# Fitting a minibinder to a WXG100 protein

How can a small protein cover an oily helical surface while accommodating the charges scattered around it? That is the problem at this site on a WXG100 family type VII secretion target from Aneurinibacillus, where leucines, isoleucines and aromatic rings lie among acidic and basic side chains.

Target sequence: MALKDSSIYREAAKKISQEADALQELLFSVKNIGEDHGQWDTGRSKKFRDQKVQLHSDITAKHHELKQYASELLRKAEQIDAENAAREKV

Starting binder, 91 residues: MSKAEKAFKKVRKYGGGPAEEALFELLQGIIKIAKETKSPKKSAKILRKGKEDFMEFLEEIAENPEKKSPEEWIELAEKIAKKYAKYAKED

Folding the sequences together gives this model.
Amino acid sequence: MALKDSSIYREAAKKISQEADALQELLFSVKNIGEDHGQWDTGRSKKFRDQKVQLHSDITAKHHELKQYASELLRKAEQIDAENAAREKV
Amino acid sequence: MSKAEKAFKKVRKYGGGPAEEALFELLQGIIKIAKETKSPKKSAKILRKGKEDFMEFLEEIAENPEKKSPEEWIELAEKIAKKYAKYAKED
């Protein structure tokens, strides 16, 4: 086989995208941690809720980052396919 | 999702705040290290392994939330999270 193999990049993109999608379970966990704890109206409870919001934001940002990386891997695979097609034409 | 939801219900019913603080500490530690890791490939690996460890820890606490003191649960969570710092440093 003289042509480059784009499937490695597509398989990697699939794995990364699956890991990004799995982060949704972590967002569910963040929502559930401490949700039913006693009285909510102390300053300590507010600080904890603020920390949960920040953690949710961080997980969301990682989800986006991983989706972007998977897109980059797919673009690399498309580039390889185009290069292979150009060589076949010769 | 019902598996994680069932485990959280057990933790809230039997252990409450201290056990849930340990879960939060572990998750926060994992995400912090993944966030500090510049390589998306390493970050994904850290998050995958971290999710597996988080679910194991959640199930362990759910089985018997009062087995350890609050400090012991938090210390264990920190110990587990510490191994992900190693991955971040090796880049």

All structures and binding outcomes here are predictions from modeled interfaces, not measurements. Each step mutates the binder and is compared with the working design, the best so far.

## Step 1: Lys41Glu

Q: Lys41, in binder helix 3, only grazes target Tyr69. Does Lys41Glu leave predicted affinity intact?

A: Predicted affinity actually increases. Glu41 rests against Tyr69 and hydrogen-bonds to it, probably because a carboxylate is a good acceptor for the tyrosine hydroxyl. This becomes the working design.

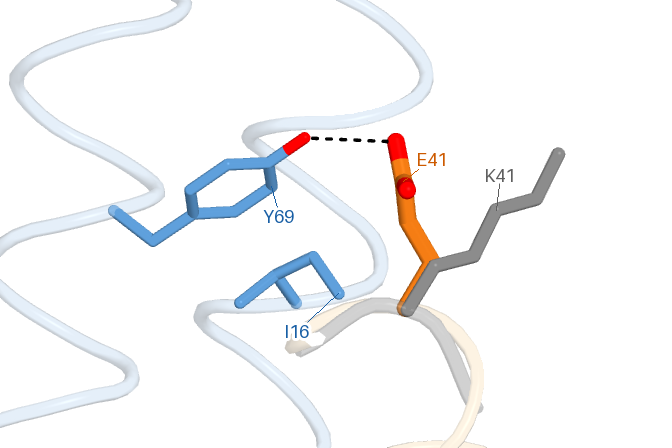
Lys41Glu near target Ile16 and Tyr69, with the old side chain gray, the new one orange and target residues blue. In every panel, a dashed line is a polar contact in that particular model; a bond that most other predictions lack is treated as absent in the text.

## Step 2: Leu47His

Q: Leu47, in helix 3, lies against target Leu23 and Lys62. After Leu47His, is the binder predicted to attach better?

A: No, far less well, and no reliable placement emerges. A polar ring probably suits this greasy spot poorly. Leu47 stays.

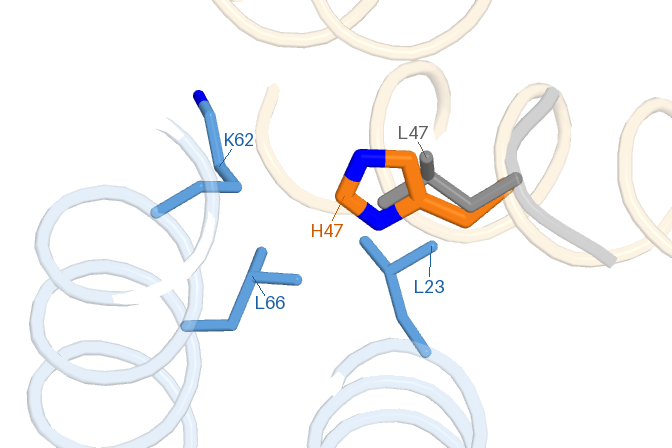
Leu47His near target Leu23, Lys62 and Leu66.

## Step 3: Glu20Asp

Q: Glu20, in helix 2, touches target Ile33 and Trp40 and hydrogen-bonds to His37 and the Gly34 backbone. True or false: Glu20Asp leaves predicted binding about equal?

A: True. The shorter acid loses Trp40 and His37 but keeps Ile33 and the Gly34 bond, which may suffice. It is not adopted here.

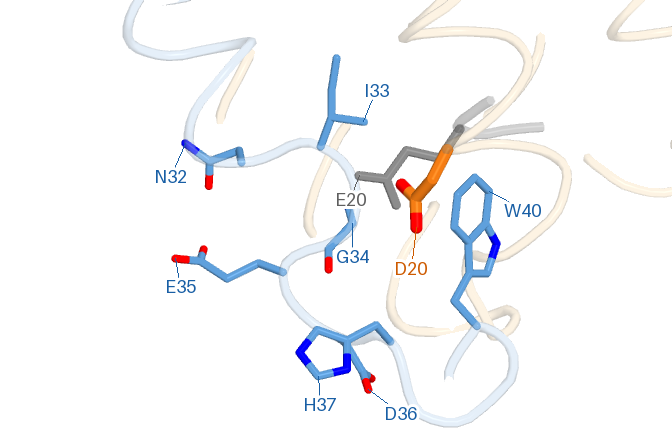
Glu20Asp near target Ile33, Gly34, His37 and Trp40.

## Step 4: Phe8Met, Glu21Tyr, Glu41Tyr

Q: Phe8, in helix 1, contacts target Val30, Asn32 and Ile33. Glu21, in helix 2, meets target Arg44 and Phe48, while Glu41 bonds to Tyr69. Is the variant a stronger, weaker or unchanged binder in the model?

A: Weaker, and it is dropped. Met8 keeps only Ile33. Tyr21 reaches Trp40 but forfeits the Arg44 salt bridge, and Tyr41 loses the hydrogen bond. Any of these losses could contribute.

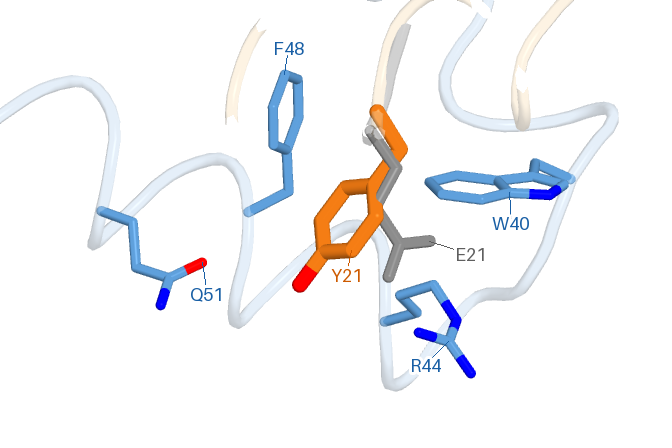
Glu21Tyr near target Trp40, Arg44 and Phe48.

## Step 5: Ile31Val

Q: Ile31, in helix 2, sits against target Leu55, Asp58 and Ile59. Does Ile31Val do anything to predicted binding?

A: Not really. Valine reaches the same residues, so the extra carbon seems dispensable. The working design stands.

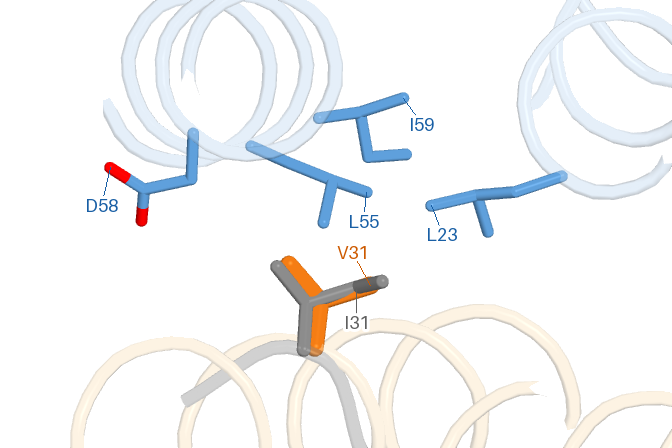
Ile31Val near target Leu55, Asp58 and Ile59.

## Step 6: Glu20Asp, Phe24Leu, Ile31Val

Q: Phe24, in helix 2, spans target Ile33, Gly34, Phe48, Gln51, Lys52 and Leu55. Would Phe24Leu, together with the mutations from steps 3 and 5, improve, impair or maintain modeled binding?

A: It likely improves it, and all three are carried forward. Leu24 touches only Phe48 and Gln51, Val31 loses Asp58, and Asp20 gains Phe48 and a salt bridge to Arg44. A smaller residue at 24 may let the helix settle better, but Phe24Leu is never tested alone.

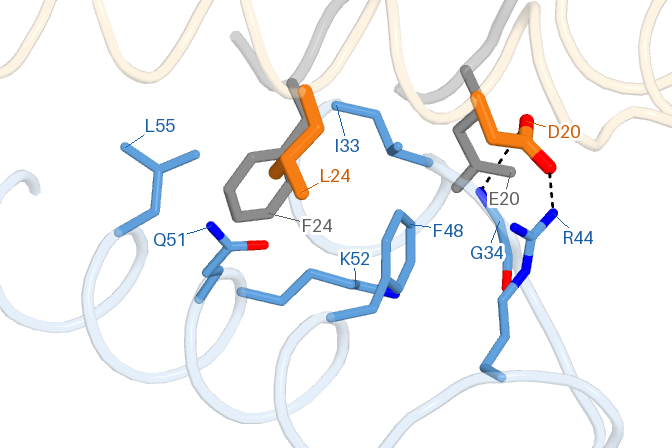
Glu20Asp and Phe24Leu near target Gly34, Arg44, Phe48 and Gln51.

## Step 7: Glu25Ile, Lys42Leu, Met55Phe

Q: Binder Glu25 (helix 2), Lys42 and Met55 (helix 3) make no lasting target contact. Do these mutations leave predicted affinity intact?

A: Yes, it is about the same, and the working design stands. Phe55 reaches the target's Glu25, while Ile25 and Leu42 remain out of contact.

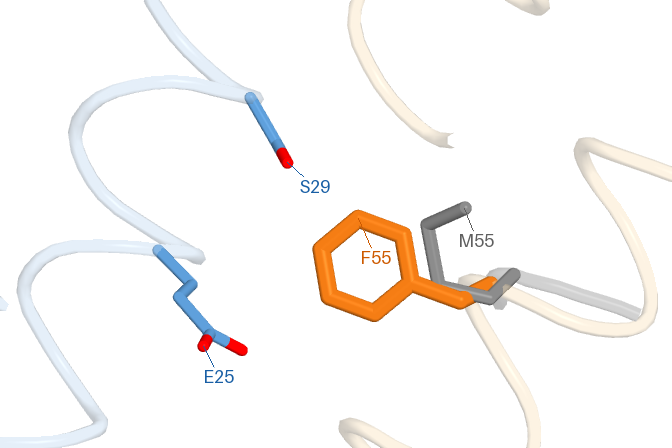
Met55Phe near target Glu25 and Ser29.

## Step 8: Leu26Ala, Lys42Leu, Met55Phe

Q: Binder Leu26, in helix 2, also lacks a steady target partner. With Leu26Ala accompanying Lys42Leu and Met55Phe, is the binder predicted to attach better?

A: Yes, and all three join the working design. Phe55 again meets target Glu25, while Ala26 and Leu42 have no regular partners. Either Leu26Ala helps indirectly or Glu25Ile masked a benefit in step 7; the contacts do not explain the difference.

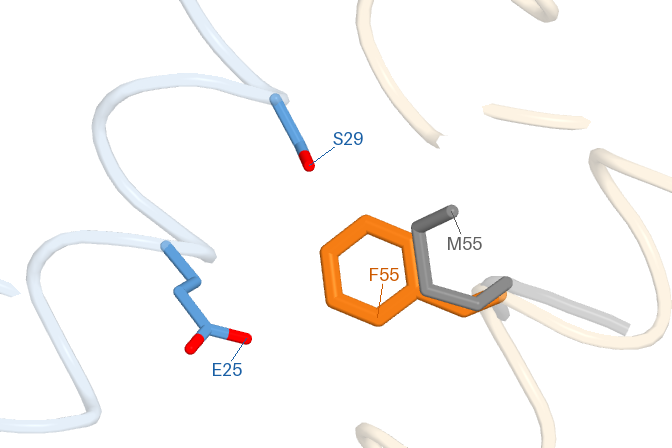
Met55Phe beside target Glu25 and Ser29.

## Step 9: Glu5Ile, Lys51Asp, Phe54Val

Q: Glu5, in helix 1, touches target Phe28. In helix 3, Lys51 salt-bridges target Glu25 and touches Leu26, while Phe54 covers target Ser29 and Ile33. True or false: the variant's predicted binding matches the working design's?

A: False; it is far worse, with no trustworthy arrangement, and is rejected. Asp51 could repel target Glu25 and Val54 could leave a gap, but their effects are not separated.

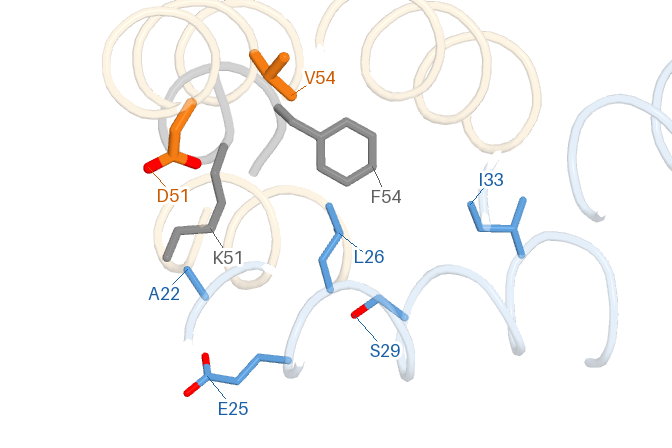
Lys51Asp and Phe54Val near target Glu25, Leu26, Ser29 and Ile33.

## Step 10: Ser43Pro

Q: Ser43, in helix 3, hydrogen-bonds to target Lys62. Where does the prediction put Ser43Pro: stronger, weaker or unchanged?

A: Much weaker, and the binder cannot be placed reliably. Proline lacks the hydroxyl and may also distort the helix. Ser43 stays.

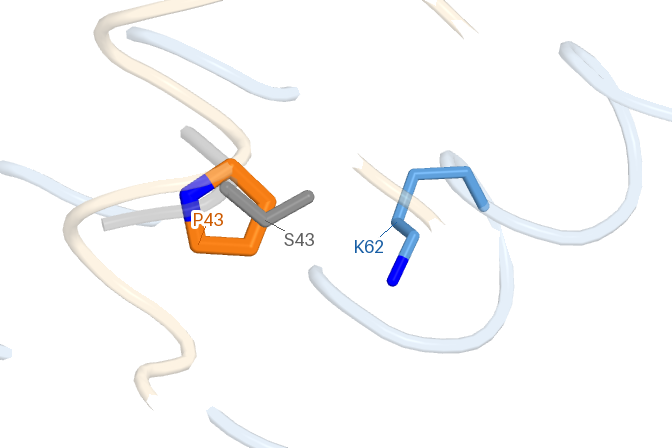
Ser43Pro near target Lys62.

## Step 11: Gly15Val, Leu23Ala, Pro40Ala

Q: Binder Gly15, in a loop, has no steady partner. Leu23 (helix 2) contacts target Ile33, and Pro40 (helix 3) contacts target Tyr69. Do these mutations affect predicted binding at all?

A: Yes, they weaken it greatly and are discarded. Val15 brushes His37, and Ala40 retains Tyr69, although binder Glu41 loses its bond there. Ala23 scarcely reaches Ile33, and binder Phe54 leaves it too. Uncovering that oily residue may contribute.

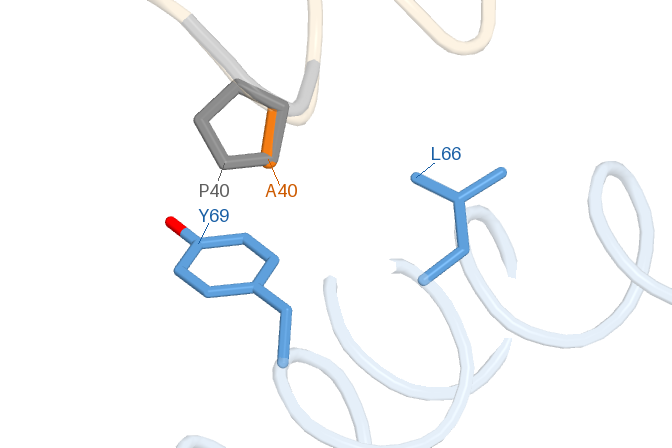
Pro40Ala near target Leu66 and Tyr69.

## Step 12: Gly15Leu, Lys51Glu, Phe55Leu

Q: Binder Gly15 sits clear of the target, while Lys51 and Phe55 both engage target Glu25. Would these mutations improve, impair or maintain modeled binding?

A: They likely impair it severely, leaving no dependable complex, and none is kept. As in step 9, an acid at 51 may repel target Glu25. Losing the flexible loop glycine, as in step 11, is another candidate.

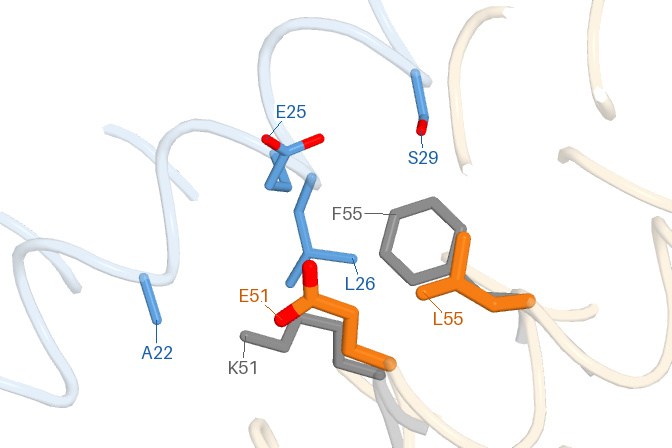
Lys51Glu and Phe55Leu near target Glu25, Leu26 and Ser29.

## Step 13: Gly17Thr, Leu23Gly, Val31Leu

Q: Binder Gly17, in the same loop, has no regular partner. Leu23 covers target Ile33, and Val31 now meets target Leu55, Asp58 and Ile59. Is predicted affinity intact after these mutations?

A: No, it drops sharply, the placement is uncertain, and the set is rejected. Gly23 removes an oily side chain and may loosen helix 2, though the other mutations could share the blame.

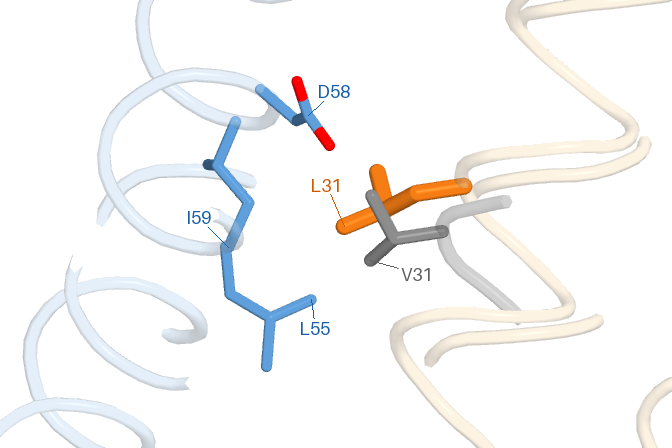
Val31Leu near target Leu55, Asp58 and Ile59.

## Step 14: Phe8His, Asp20Lys, Leu27Tyr

Q: Phe8 now touches target Phe28, Ser29, Asn32 and Ile33. Asp20 bonds to the target's Gly34 backbone, and Leu27 (helix 2) lies against target Leu26 and Leu55. Is the variant predicted to attach better?

A: No, far less well, and it is dropped. The binder shifts: His8 keeps only Asn32, Lys20 loses the backbone bond, and Tyr27 adds Ile59. Tyrosine's bulk may force the shift, and Lys20 may repel target Arg44.

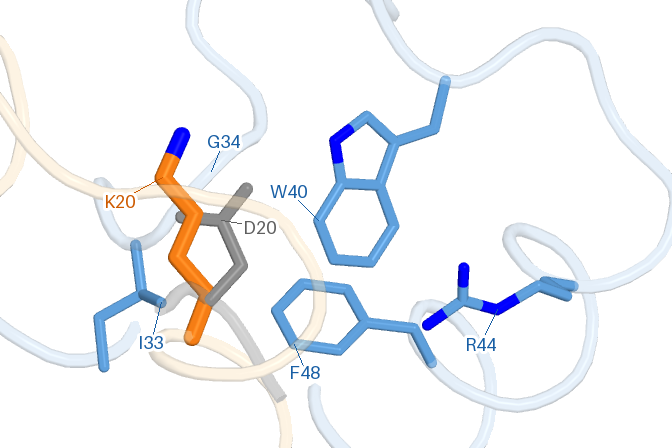
Asp20Lys near target Ile33, Gly34, Arg44 and Phe48.

## Step 15: Arg12Gln, Asp20Thr, Phe55Met

Q: Arg12, in helix 1, hydrogen-bonds to target Asn32, Asp20 bonds to target Gly34, and Phe55 touches target Glu25. True or false: predicted binding stays about equal?

A: False; it is far worse, so none is kept. Both hydrogen bonds vanish and Met55 loses contact. Thr20 touches Ile33, Trp40 and Phe48, apparently too little compensation.

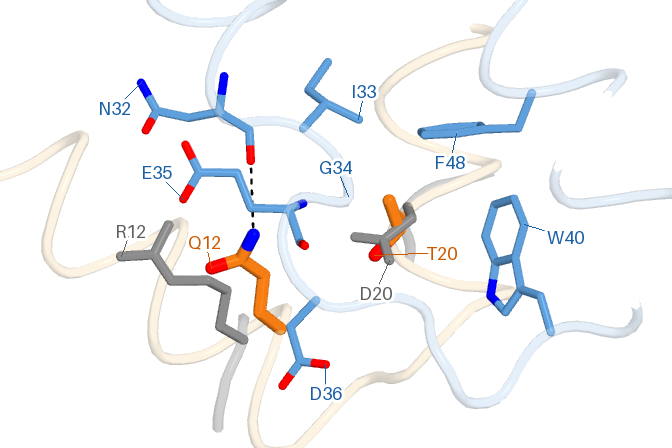
Asp20Thr and Arg12Gln near target Asn32, Ile33, Gly34, Trp40 and Phe48.

## Step 16: Glu5Asn, Phe8Met, Asp20Glu

Q: Glu5 and Phe8 both contact target Phe28, while Asp20 holds the target's Gly34 backbone. Is this variant modeled as stronger, weaker or unchanged?

A: Weaker, and it is set aside. Glu20 preserves the backbone bond, but neither Asn5 nor Met8 reaches Phe28, and binder Leu23 and Phe54 lose Ile33. Looser packing is a plausible cause.

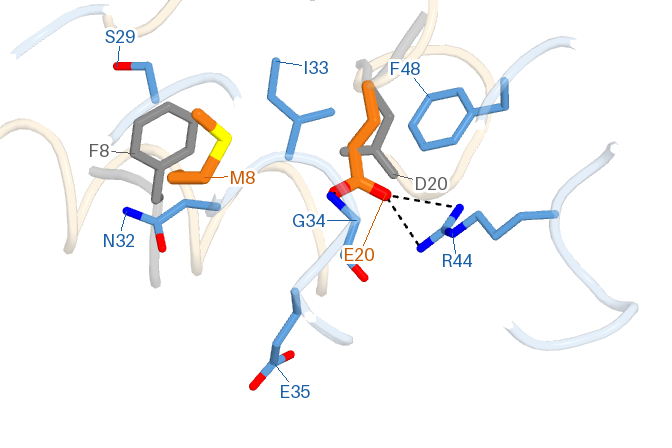
Asp20Glu and Phe8Met near target Ser29, Asn32, Ile33, Gly34 and Phe48.

## Step 17: Val31Glu, Ser43Arg, Phe55Trp

Q: Val31 adjoins target Leu55, Asp58 and Ile59, Ser43 bonds to target Lys62, and Phe55 meets target Glu25. Do these mutations change predicted binding?

A: Yes, they weaken it greatly, no credible placement emerges, and they are discarded. Glu31 would bring charge to an oily patch beside Asp58, and Arg43 would face another positive charge. Either might be responsible, as might tryptophan's size.

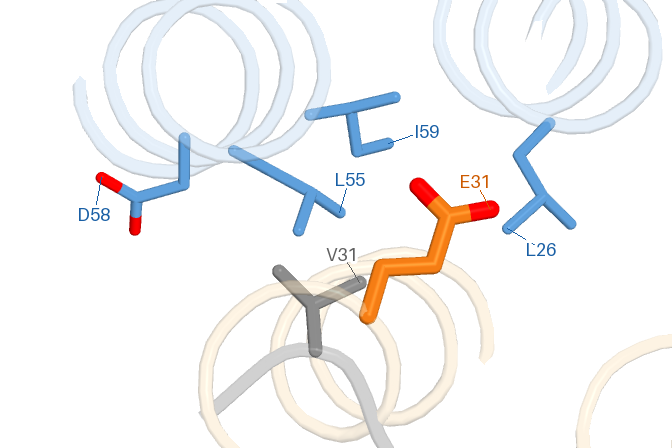
Val31Glu, laid onto the earlier design's pose, near target Leu26, Leu55, Asp58 and Ile59.

## What this target wants

The best design comes from step 8 and is predicted to bind far better than the start, with a confidently modeled interface. It carries Glu20Asp, Phe24Leu, Leu26Ala, Ile31Val, Lys41Glu, Lys42Leu and Met55Phe.

Final sequence: MSKAEKAFKKVRKYGGGPADEALLEALQGIVKIAKETKSPELSAKILRKGKEDFFEFLEEIAENPEKKSPEEWIELAEKIAKKYAKYAKED

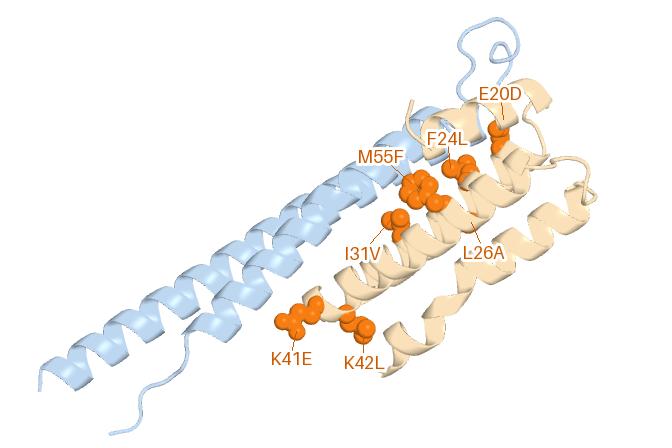
The final complex, with the target pale blue, the binder pale orange and side chains that differ from the start as orange spheres.

Single mutations give the clearest guidance. The predictions favor binder Glu41 beside target Tyr69, Leu47 against target Leu23, Ser43 bonding to target Lys62, and valine or isoleucine at 31. An aspartate or glutamate at 20 suits the target's Gly34 backbone.

With less certainty, since these were changed in groups, they favor binder Phe8, Leu23 and Phe54 around target Ile33, Leu24 against target Phe48, and Leu27 against target Leu26 and Leu55. Around that oily core, binder Arg12 bonds to target Asn32 and Lys51 pairs with target Glu25. Binder Lys35 and Arg48 form salt bridges to target Asp58 and Glu19, though neither is tested.

The predictions argue against histidine at 47 and proline at 43 and, more tentatively, against acids at 31 or 51, shrinking Leu23, and replacing the loop glycines.